# Nanobody substitutions against a plant leucine-rich repeat protein

The target is a leucine-rich repeat-containing N-terminal plant-type domain-containing protein from rosids, possibly a single domain of it.

Target sequence: MVTSSTLSNAGDALNKLHANLLDPYGVLQSWDPTLVNPCTWFHVTCNNDNSVIRVDLGNAALSGQLVPQLGQLKNLQYLELYGNNISGPIPSDIGNLTNLVSLDLYLNNFTGPIPDSLGRLTKLRFLYE

Starting nanobody, numbered sequentially along the chain: QVQLVESGGGSVQAGGSLRLSCAASGNTSSIRTMGWFRQAPGKEREGVAALVIRFGKTYYADSVKGRFTVSLDNAKNTVYLQMNSLKPEDTALYYCAADRRSILAGDILPEDYDYWGQGTQVTVSA

The predicted pose of the binder on its target:
């Protein structure tokens, strides 16, 4: 049994992301909003406390835009989005991911500046853009 | 690819100053972080200073903080290391390094850098 509040926040954030992306190959097909536990979703990795620590969506032919709700993934360490067609701005809310170690946005269609908020992330070791 | 060439090394008396230069050529627009490292005989290569281009952040080893300054001249694709108040323990072979990622950790680790120069010798006499 997993705690409702922890799984609810991460699942809600990832469901918002899914809704804002176009996924022609069904890479996000396992992201089922009726499931309590996003840790069972493909491309999502959790720690022993069932907190989301990785989202790995490289080379997935995704388009659309990121969402500010990504900033709610408090324990996220790895956000790997390279090799897609994601557009629009990088949300400044990613600066709320205080445990983020690696952010890979390479080979996408993002517009606008890298948010200044990313410079505040003290655990962020690598930024690939 | 990226090529890095250091210059400005030499011999100086303790308390003196030197400025090292590292000229980058090739695909320099891909570079996001530049760093300075040093290696004294019988010791491991250690980080000295780093500069993260996009955010303008600089990092320094505790042993050089306040004495050394890293800076960048974008027009010349050249990073500098201004070394003041030099001590005999600063004697080492100094290397320039670069990477395509913004390296924001502040610990200045050689394994994080893909591109390296061949080094320039700095010798500080008592």
């Amino acid at each position: 049994m997993v705690t409702s509040s922890t799984l609810s926040n991460a699942g809600d954030a990832l469901n918002k992301l899914h809704a804002n992306l176009l996924d022609p190959y069904g890479v996000l097909q396992s992201w089922d909003p009726t499931l309590v536990n996003p840790c069972t979703w493909f491309h999502v990795t959790c720690n022993n406390d069932n907190s989301v620590i990785r989202v790995d969506l490289g080379n997935a032919a995704l388009s659309g835009q990121l969402v500010p709700q990504l900033g709610q993934l408090k324990n996220l360490q790895y956000l790997e989005l390279y090799g897609n067609n994601i557009s629009g701005p990088i949300p400044s809310d990613i600066g709320n991911l205080t445990n983020l170690v690696s952010l890979d946005l390479y080979l996408n269609n993002f517009t606008g500046p890298i948010p200044d908020s990313l410079g505040r992330l003290t655990k962020l070791r690598f930024l690939y853009e | 690819q990226v090529q890095l060439v250091e210059s400005g090394g030499g011999s100086v008396q303790a308390g003196g100053s030197l400025r090292l230069s590292c000229a980058a050529s090739g695909n320099t627009s891909s570079i996001r972080t530049m760093g300075w490292f040093r290696q004294a005989p019988g010791k491991e290569r250690e980080g000295v200073a780093a500069l993260v281009i996009r955010f303008g952040k600089t990092y320094y080893a505790d042993s050089v903080k306040g004495r050394f300054t890293v800076s960048l001249d974008n027009a010349k694709n050249t990073v500098y290391l201004q070394m003041n108040s030099l001590k005999p323990e600063d004697t080492a072979l100094y290397y320039c390094a670069a990477d395509r990622r913004s390296i924001l950790a502040g610990d200045i680790l050689p394994e994080d850098y893909d591109y390296w120069g061949q080094g320039t010798q700095v010798t500080v006499s008592a």

All structures and outcomes here are computed predictions, and none has been tested by experiment.

## The interface around target Tyr128 and Ile114

What does p.Arg100Lys, in the nanobody's CDR3, do to the starting design?

Result: Predicted affinity is essentially unchanged. Arg100 only grazes target Tyr128, whereas lysine, also long and positively charged, rests against it. Meanwhile, binder Phe55 loses its packing on target Gly119, and binder Lys57 loses its hydrogen bond to that glycine's backbone. The gain and the losses may offset each other. The starting design remains the baseline.

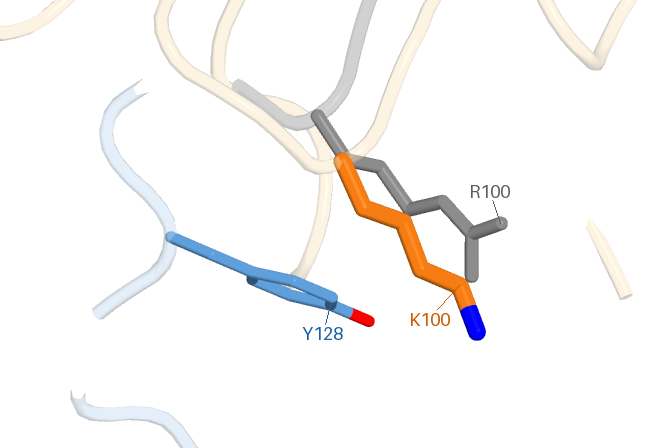
The p.Arg100Lys substitution beside target Tyr128, with the old side chain in gray, the new one in orange and target residues in blue. Only one of the repeated predictions is pictured each time, with dashes for its possible hydrogen bonds; the text follows the consensus of the predictions, so the two can differ.

How does the design respond to p.Arg54Leu in CDR2?

Result: Predicted affinity rises. Arg54 lies against target Ile114 and forms a salt bridge with target Glu129, while leucine keeps only the contact with Ile114. Binder Phe55 and Ser102 also stop packing on target Leu127, and the hydrogen bond from binder Lys57 to target Gly119 drops out.

These losses do not explain an improvement. One possibility is that a nonpolar side chain suits Ile114 better, and that the salt bridge repays little of the cost of drawing charged groups out of water. This variant becomes the baseline.

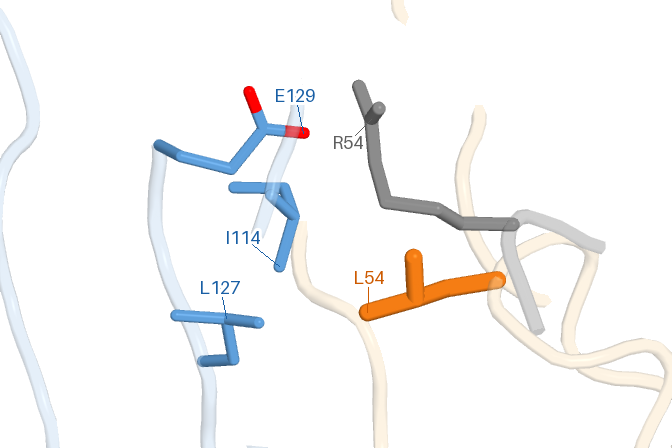
The p.Arg54Leu substitution with target Ile114, Leu127 and Glu129.

What happens when the same position undergoes p.Leu54Asp?

Result: Predicted affinity falls sharply. Aspartate gives up the packing on target Ile114 and places a negative charge close to target Glu129, which is also negative. Binder Phe55 gains contact with target Ile114 and Leu127, and binder Lys57 recovers its hydrogen bond to target Gly119, but these do not compensate. Arginine and leucine both cover Ile114 without repelling Glu129, which probably explains why both fare better. Leu54 stays.

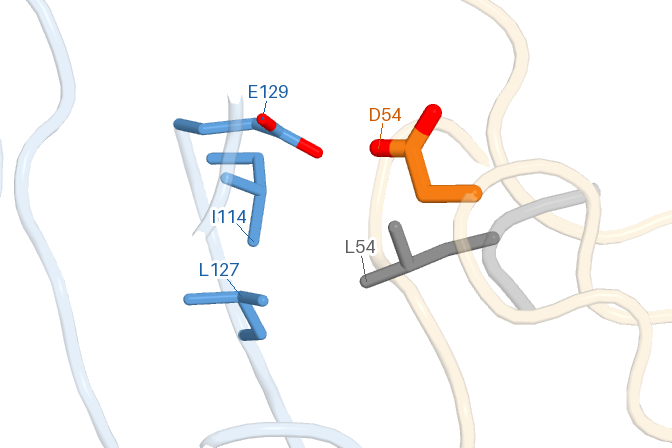
The p.Leu54Asp substitution with target Ile114, Leu127 and Glu129.

## The target's strand and nearby helix

What is the effect of p.Ser102Ala in CDR3?

Result: There is a large fall in predicted affinity. The backbone of Ser102 hydrogen-bonds to the backbone of Leu127, in a target strand, but the alanine variant cannot be placed on the target with confidence. Alanine has the same backbone groups, so that bond alone does not explain the outcome. The serine hydroxyl may help hold the loop in shape. The baseline keeps Ser102.

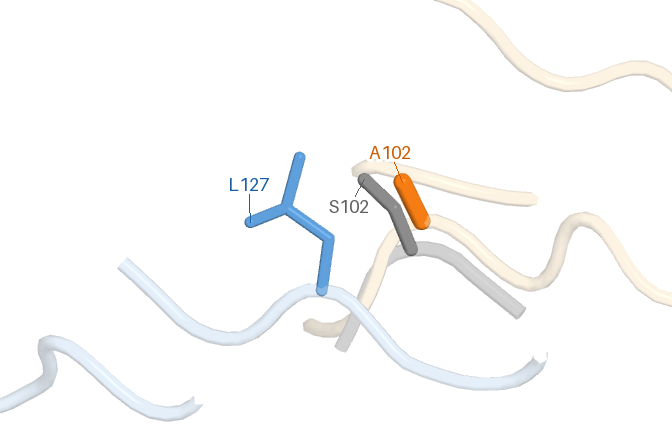
The p.Ser102Ala substitution next to target Leu127.

Further along CDR3, how does p.Asp107Glu compare with the baseline?

Result: Predicted affinity falls. Glutamate preserves the salt bridge that Asp107 makes with target Arg125, but binder Asp112 loses its own bridge to that arginine. The extra methylene group may shift Arg125 so that the acids can no longer share it. Even a substitution that conserves charge can disturb a neighbour, and Asp107 is retained.

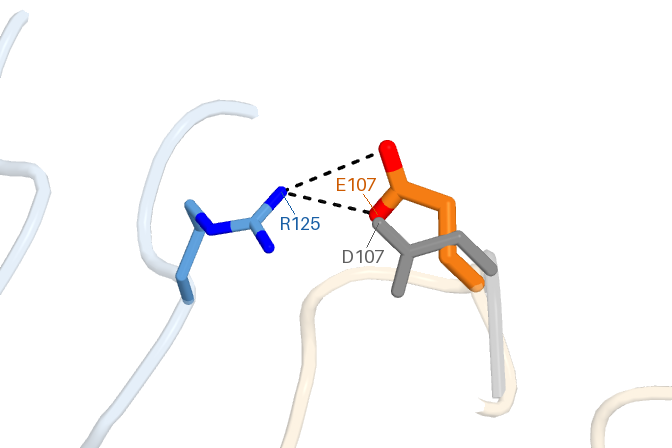
The p.Asp107Glu substitution next to target Arg125.

Back in CDR2, what follows from p.Phe55Lys?

Result: Predicted affinity falls steeply. Phe55 lies against Leu118 and Gly119 in a target helix, where the glycine's lack of a side chain lets a flat ring come close. With lysine, no reliable binding arrangement emerges. A flexible, charged side chain is probably a poor cover for this nonpolar patch. The baseline is unchanged.

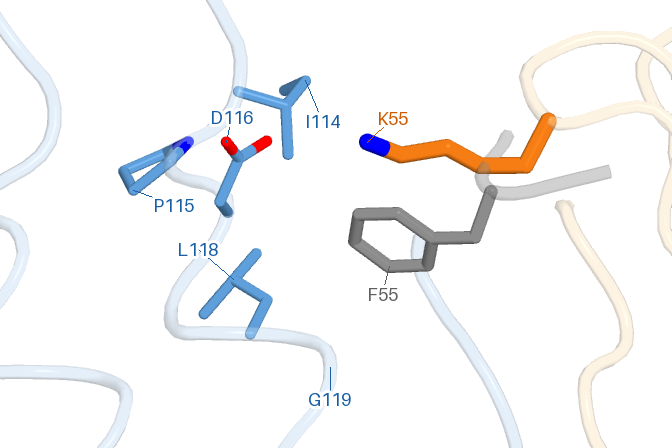
The p.Phe55Lys substitution with target Ile114, Pro115, Asp116, Leu118 and Gly119.

What does p.Arg101Phe in CDR3 do?

Result: This variant shows a large fall in predicted affinity. Arg101 packs against target Phe126 and Tyr128, and arginine suits such aromatic partners because it has a flexible stem and a flat, positively charged tip. Phenylalanine might seem a natural match too, but its variant has no dependable position on the target. A rigid ring close to the backbone may be unable to follow the arginine's path. Arg101 is kept.

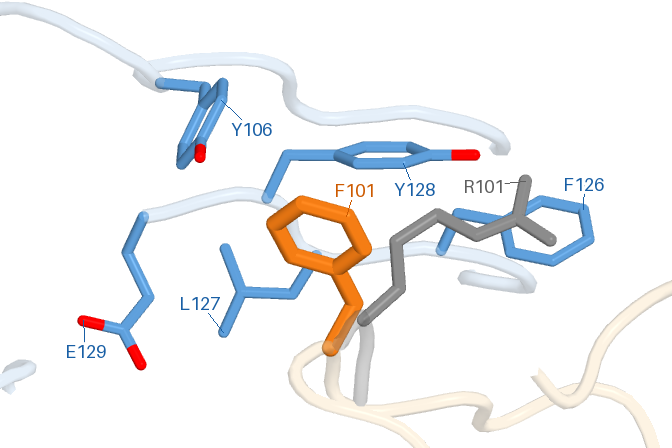
The p.Arg101Phe substitution with target Tyr106, Phe126, Leu127, Tyr128 and Glu129.

How does the CDR3 pair p.Ile103Ala/p.Ala105Leu fare?

Result: Predicted affinity falls a long way. In the baseline, Ile103 rests on target Phe126 and Ala105 on target Arg125, whereas the variant's placement is uncertain. Shrinking residue 103 could remove useful nonpolar contact, and enlarging residue 105 could crowd the arginine. Because they change together, neither can be blamed individually. Both substitutions are discarded.

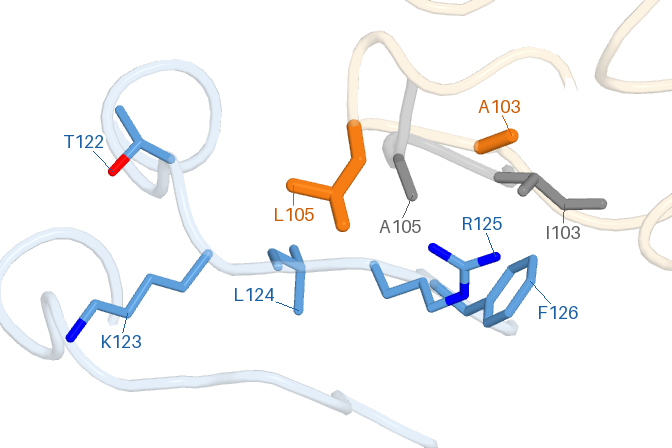
The p.Ile103Ala/p.Ala105Leu variant with target Thr122, Lys123, Leu124, Arg125 and Phe126.

## CDR3 along target Leu124 to Tyr128

What comes of p.Leu104Met?

Result: The substitution makes predicted affinity rise. Leu104 packs on target Leu124 and forms a backbone-to-backbone hydrogen bond with target Arg125. Methionine keeps the hydrogen bond but no longer packs steadily on Leu124, so the contacts do not account for the gain. Its unbranched side chain may fit more easily while remaining nonpolar. Met104 joins Leu54 in the baseline.

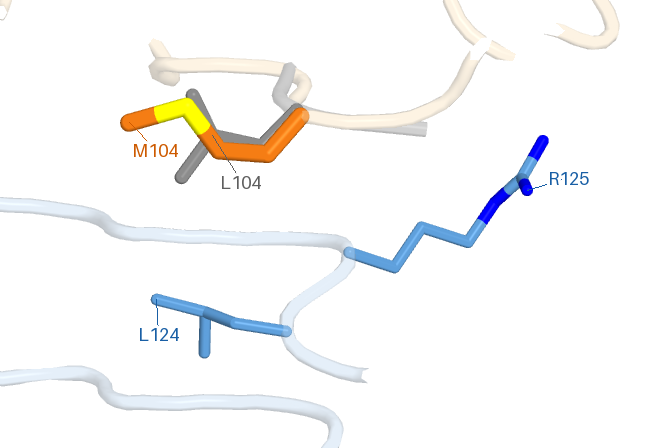
The p.Leu104Met substitution with target Leu124 and Arg125.

At the same position, what does p.Met104Glu do?

Result: Here predicted affinity falls sharply. Met104 is hydrogen-bonded through its backbone to target Arg125, while the glutamate variant yields no trustworthy complex. Glutamate is also unbranched, and it might be expected to attract the arginine. However, leucine and methionine both outperform it, suggesting that this side chain occupies nonpolar surroundings near target Leu124, where a charge is costly. Met104 stays.

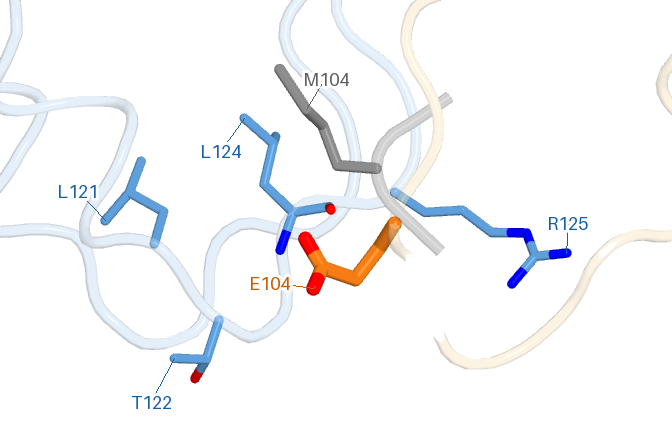
The p.Met104Glu variant laid onto the earlier design's pose, with target Leu121, Thr122, Leu124 and Arg125.

One residue earlier, what is the effect of p.Ile103Tyr?

Result: The fall in predicted affinity is large. Ile103 sits against target Phe126, and with tyrosine the model finds no convincing way to seat the nanobody. Tyrosine may be too bulky, or it may lack the branching near the backbone that helps isoleucine favor an extended chain. The earlier paired variant containing Ala103 is consistent with a need for a close fit, though it cannot establish one. The baseline retains Ile103.

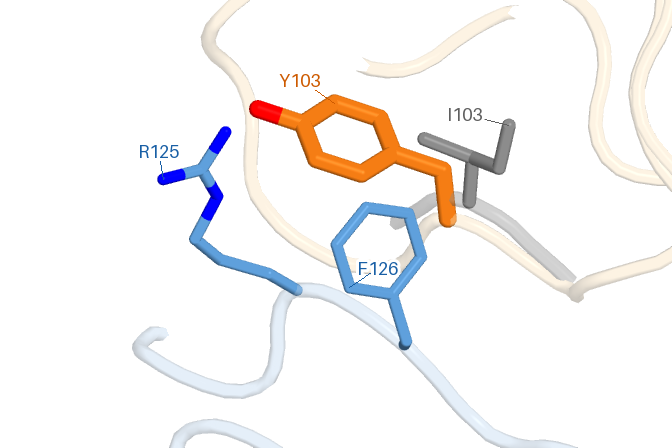
The p.Ile103Tyr substitution with target Arg125 and Phe126.

How does p.Arg101Met compare with the baseline?

Result: Predicted affinity falls, though less than with phenylalanine at this position. Like arginine, methionine packs on target Phe126 and Tyr128. Binder Met104 gains contact with target Leu124, but binder Asp112 loses its salt bridge to target Arg125. The order of arginine, then methionine, then phenylalanine suggests that a long, flexible side chain preserves the fit and that arginine's charged tip adds something more. Arg101 remains.

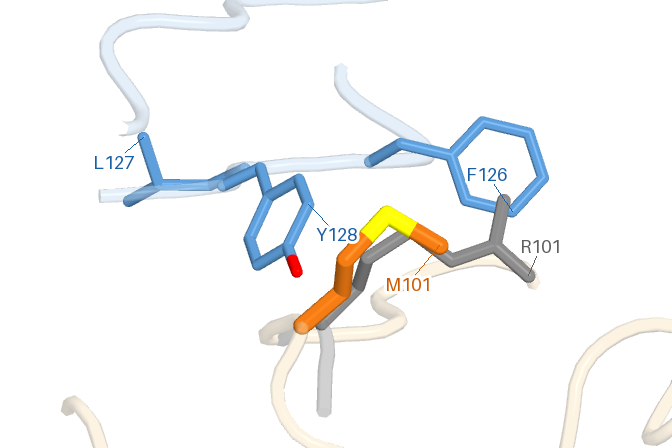
The p.Arg101Met substitution with target Phe126, Leu127 and Tyr128.

What happens with p.Ser102Met?

Result: Predicted affinity falls heavily. The baseline's backbone hydrogen bond between Ser102 and target Leu127 cannot be confirmed in the variant, whose placement is unreliable. Methionine could crowd the strand, but the smaller alanine also fares badly, so bulk is not a sufficient explanation. Both lack serine's small polar group, which may be the important feature. Ser102 is kept.

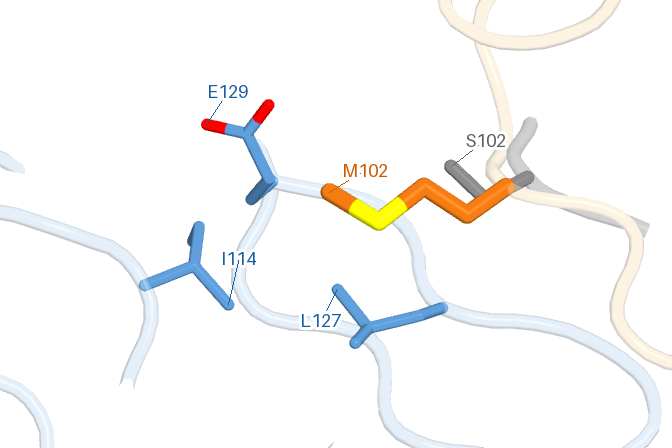
The p.Ser102Met substitution with target Ile114, Leu127 and Glu129.

## CDR2 and CDR3 together

What does p.Val52Ala/p.Asp112Glu, with one substitution in CDR2 and one in CDR3, do?

Result: With this pair, predicted affinity rises. Neither valine nor alanine at position 52 makes a lasting contact with the target. Glu112, like Asp112, forms a salt bridge with target Arg125 and packs on target Phe126, and binder Met104 now also packs on target Leu124. The longer acid may reach Arg125 more comfortably, or the smaller residue 52 may let the loops settle differently. Neither substitution is tested alone, so the credit belongs to the pair, and both enter the baseline.

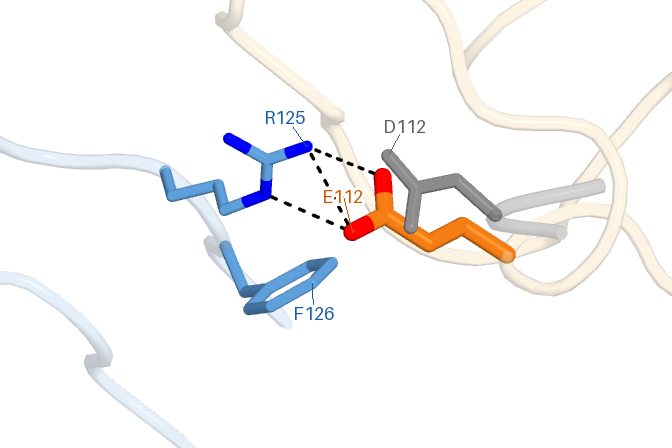
The p.Asp112Glu substitution from the paired variant, with target Arg125 and Phe126.

How does p.Phe55Ile/p.Ser102Glu, also spanning CDR2 and CDR3, fare?

Result: Predicted affinity falls far below the baseline. Phe55 covers target Leu118 and Gly119, and Ser102 pairs with the backbone of target Leu127, but the variant has no well-defined binding mode. Isoleucine is nonpolar yet lacks a flat ring, while glutamate is much larger than serine and charged. Both positions are sensitive in earlier variants, so either substitution could be responsible. Neither is adopted.

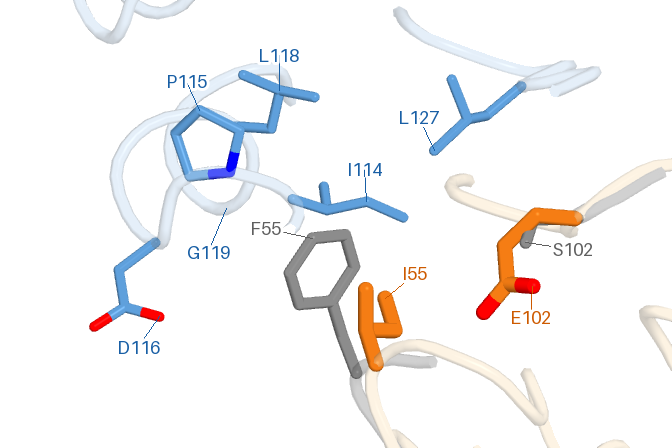
The p.Phe55Ile/p.Ser102Glu variant with target Ile114, Pro115, Asp116, Leu118, Gly119 and Leu127.

## What this target wants from a binder

The best design carries p.Val52Ala/p.Arg54Leu/p.Leu104Met/p.Asp112Glu. Its predicted affinity is far higher than that of the starting nanobody, and its interface is modelled with confidence.

Final sequence: QVQLVESGGGSVQAGGSLRLSCAASGNTSSIRTMGWFRQAPGKEREGVAALAILFGKTYYADSVKGRFTVSLDNAKNTVYLQMNSLKPEDTALYYCAADRRSIMAGDILPEEYDYWGQGTQVTVSA

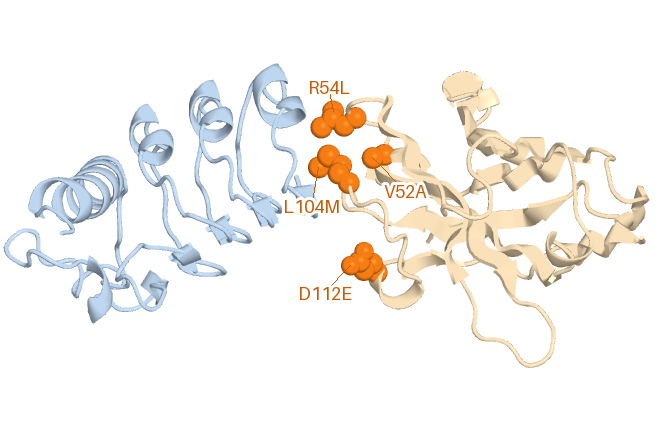
The whole final complex, with the target in pale blue, the binder in pale orange and the side chains that differ from the start as orange spheres.

The predictions favor a CDR3 that runs along target Leu124 to Tyr128, held by backbone hydrogen bonds from binder positions 102 and 104. The preferred side chains are a long, positive arginine at 101 against the target's aromatic rings, a small, polar serine at 102, a branched isoleucine at 103 and a nonpolar residue, best methionine, at 104. Position 100 accepts arginine or lysine. Around target Arg125, the favored design has Ala105 and the acids Asp107 and Glu112, although Glu112 is supported only together with Ala52.

In CDR2, the predictions favor leucine at 54 against target Ile114 and phenylalanine at 55 over target Leu118 and Gly119. The final model also has binder Lys57 hydrogen-bonded to the backbone of target Gly119, and Arg32 of CDR1 in a salt bridge with target Glu129, but neither position is varied.

The predictions disfavor acids at binder positions 54 and 104, lysine at 55, aromatic rings at 101 and 103, a longer acid at 107 and every tested replacement of Ser102.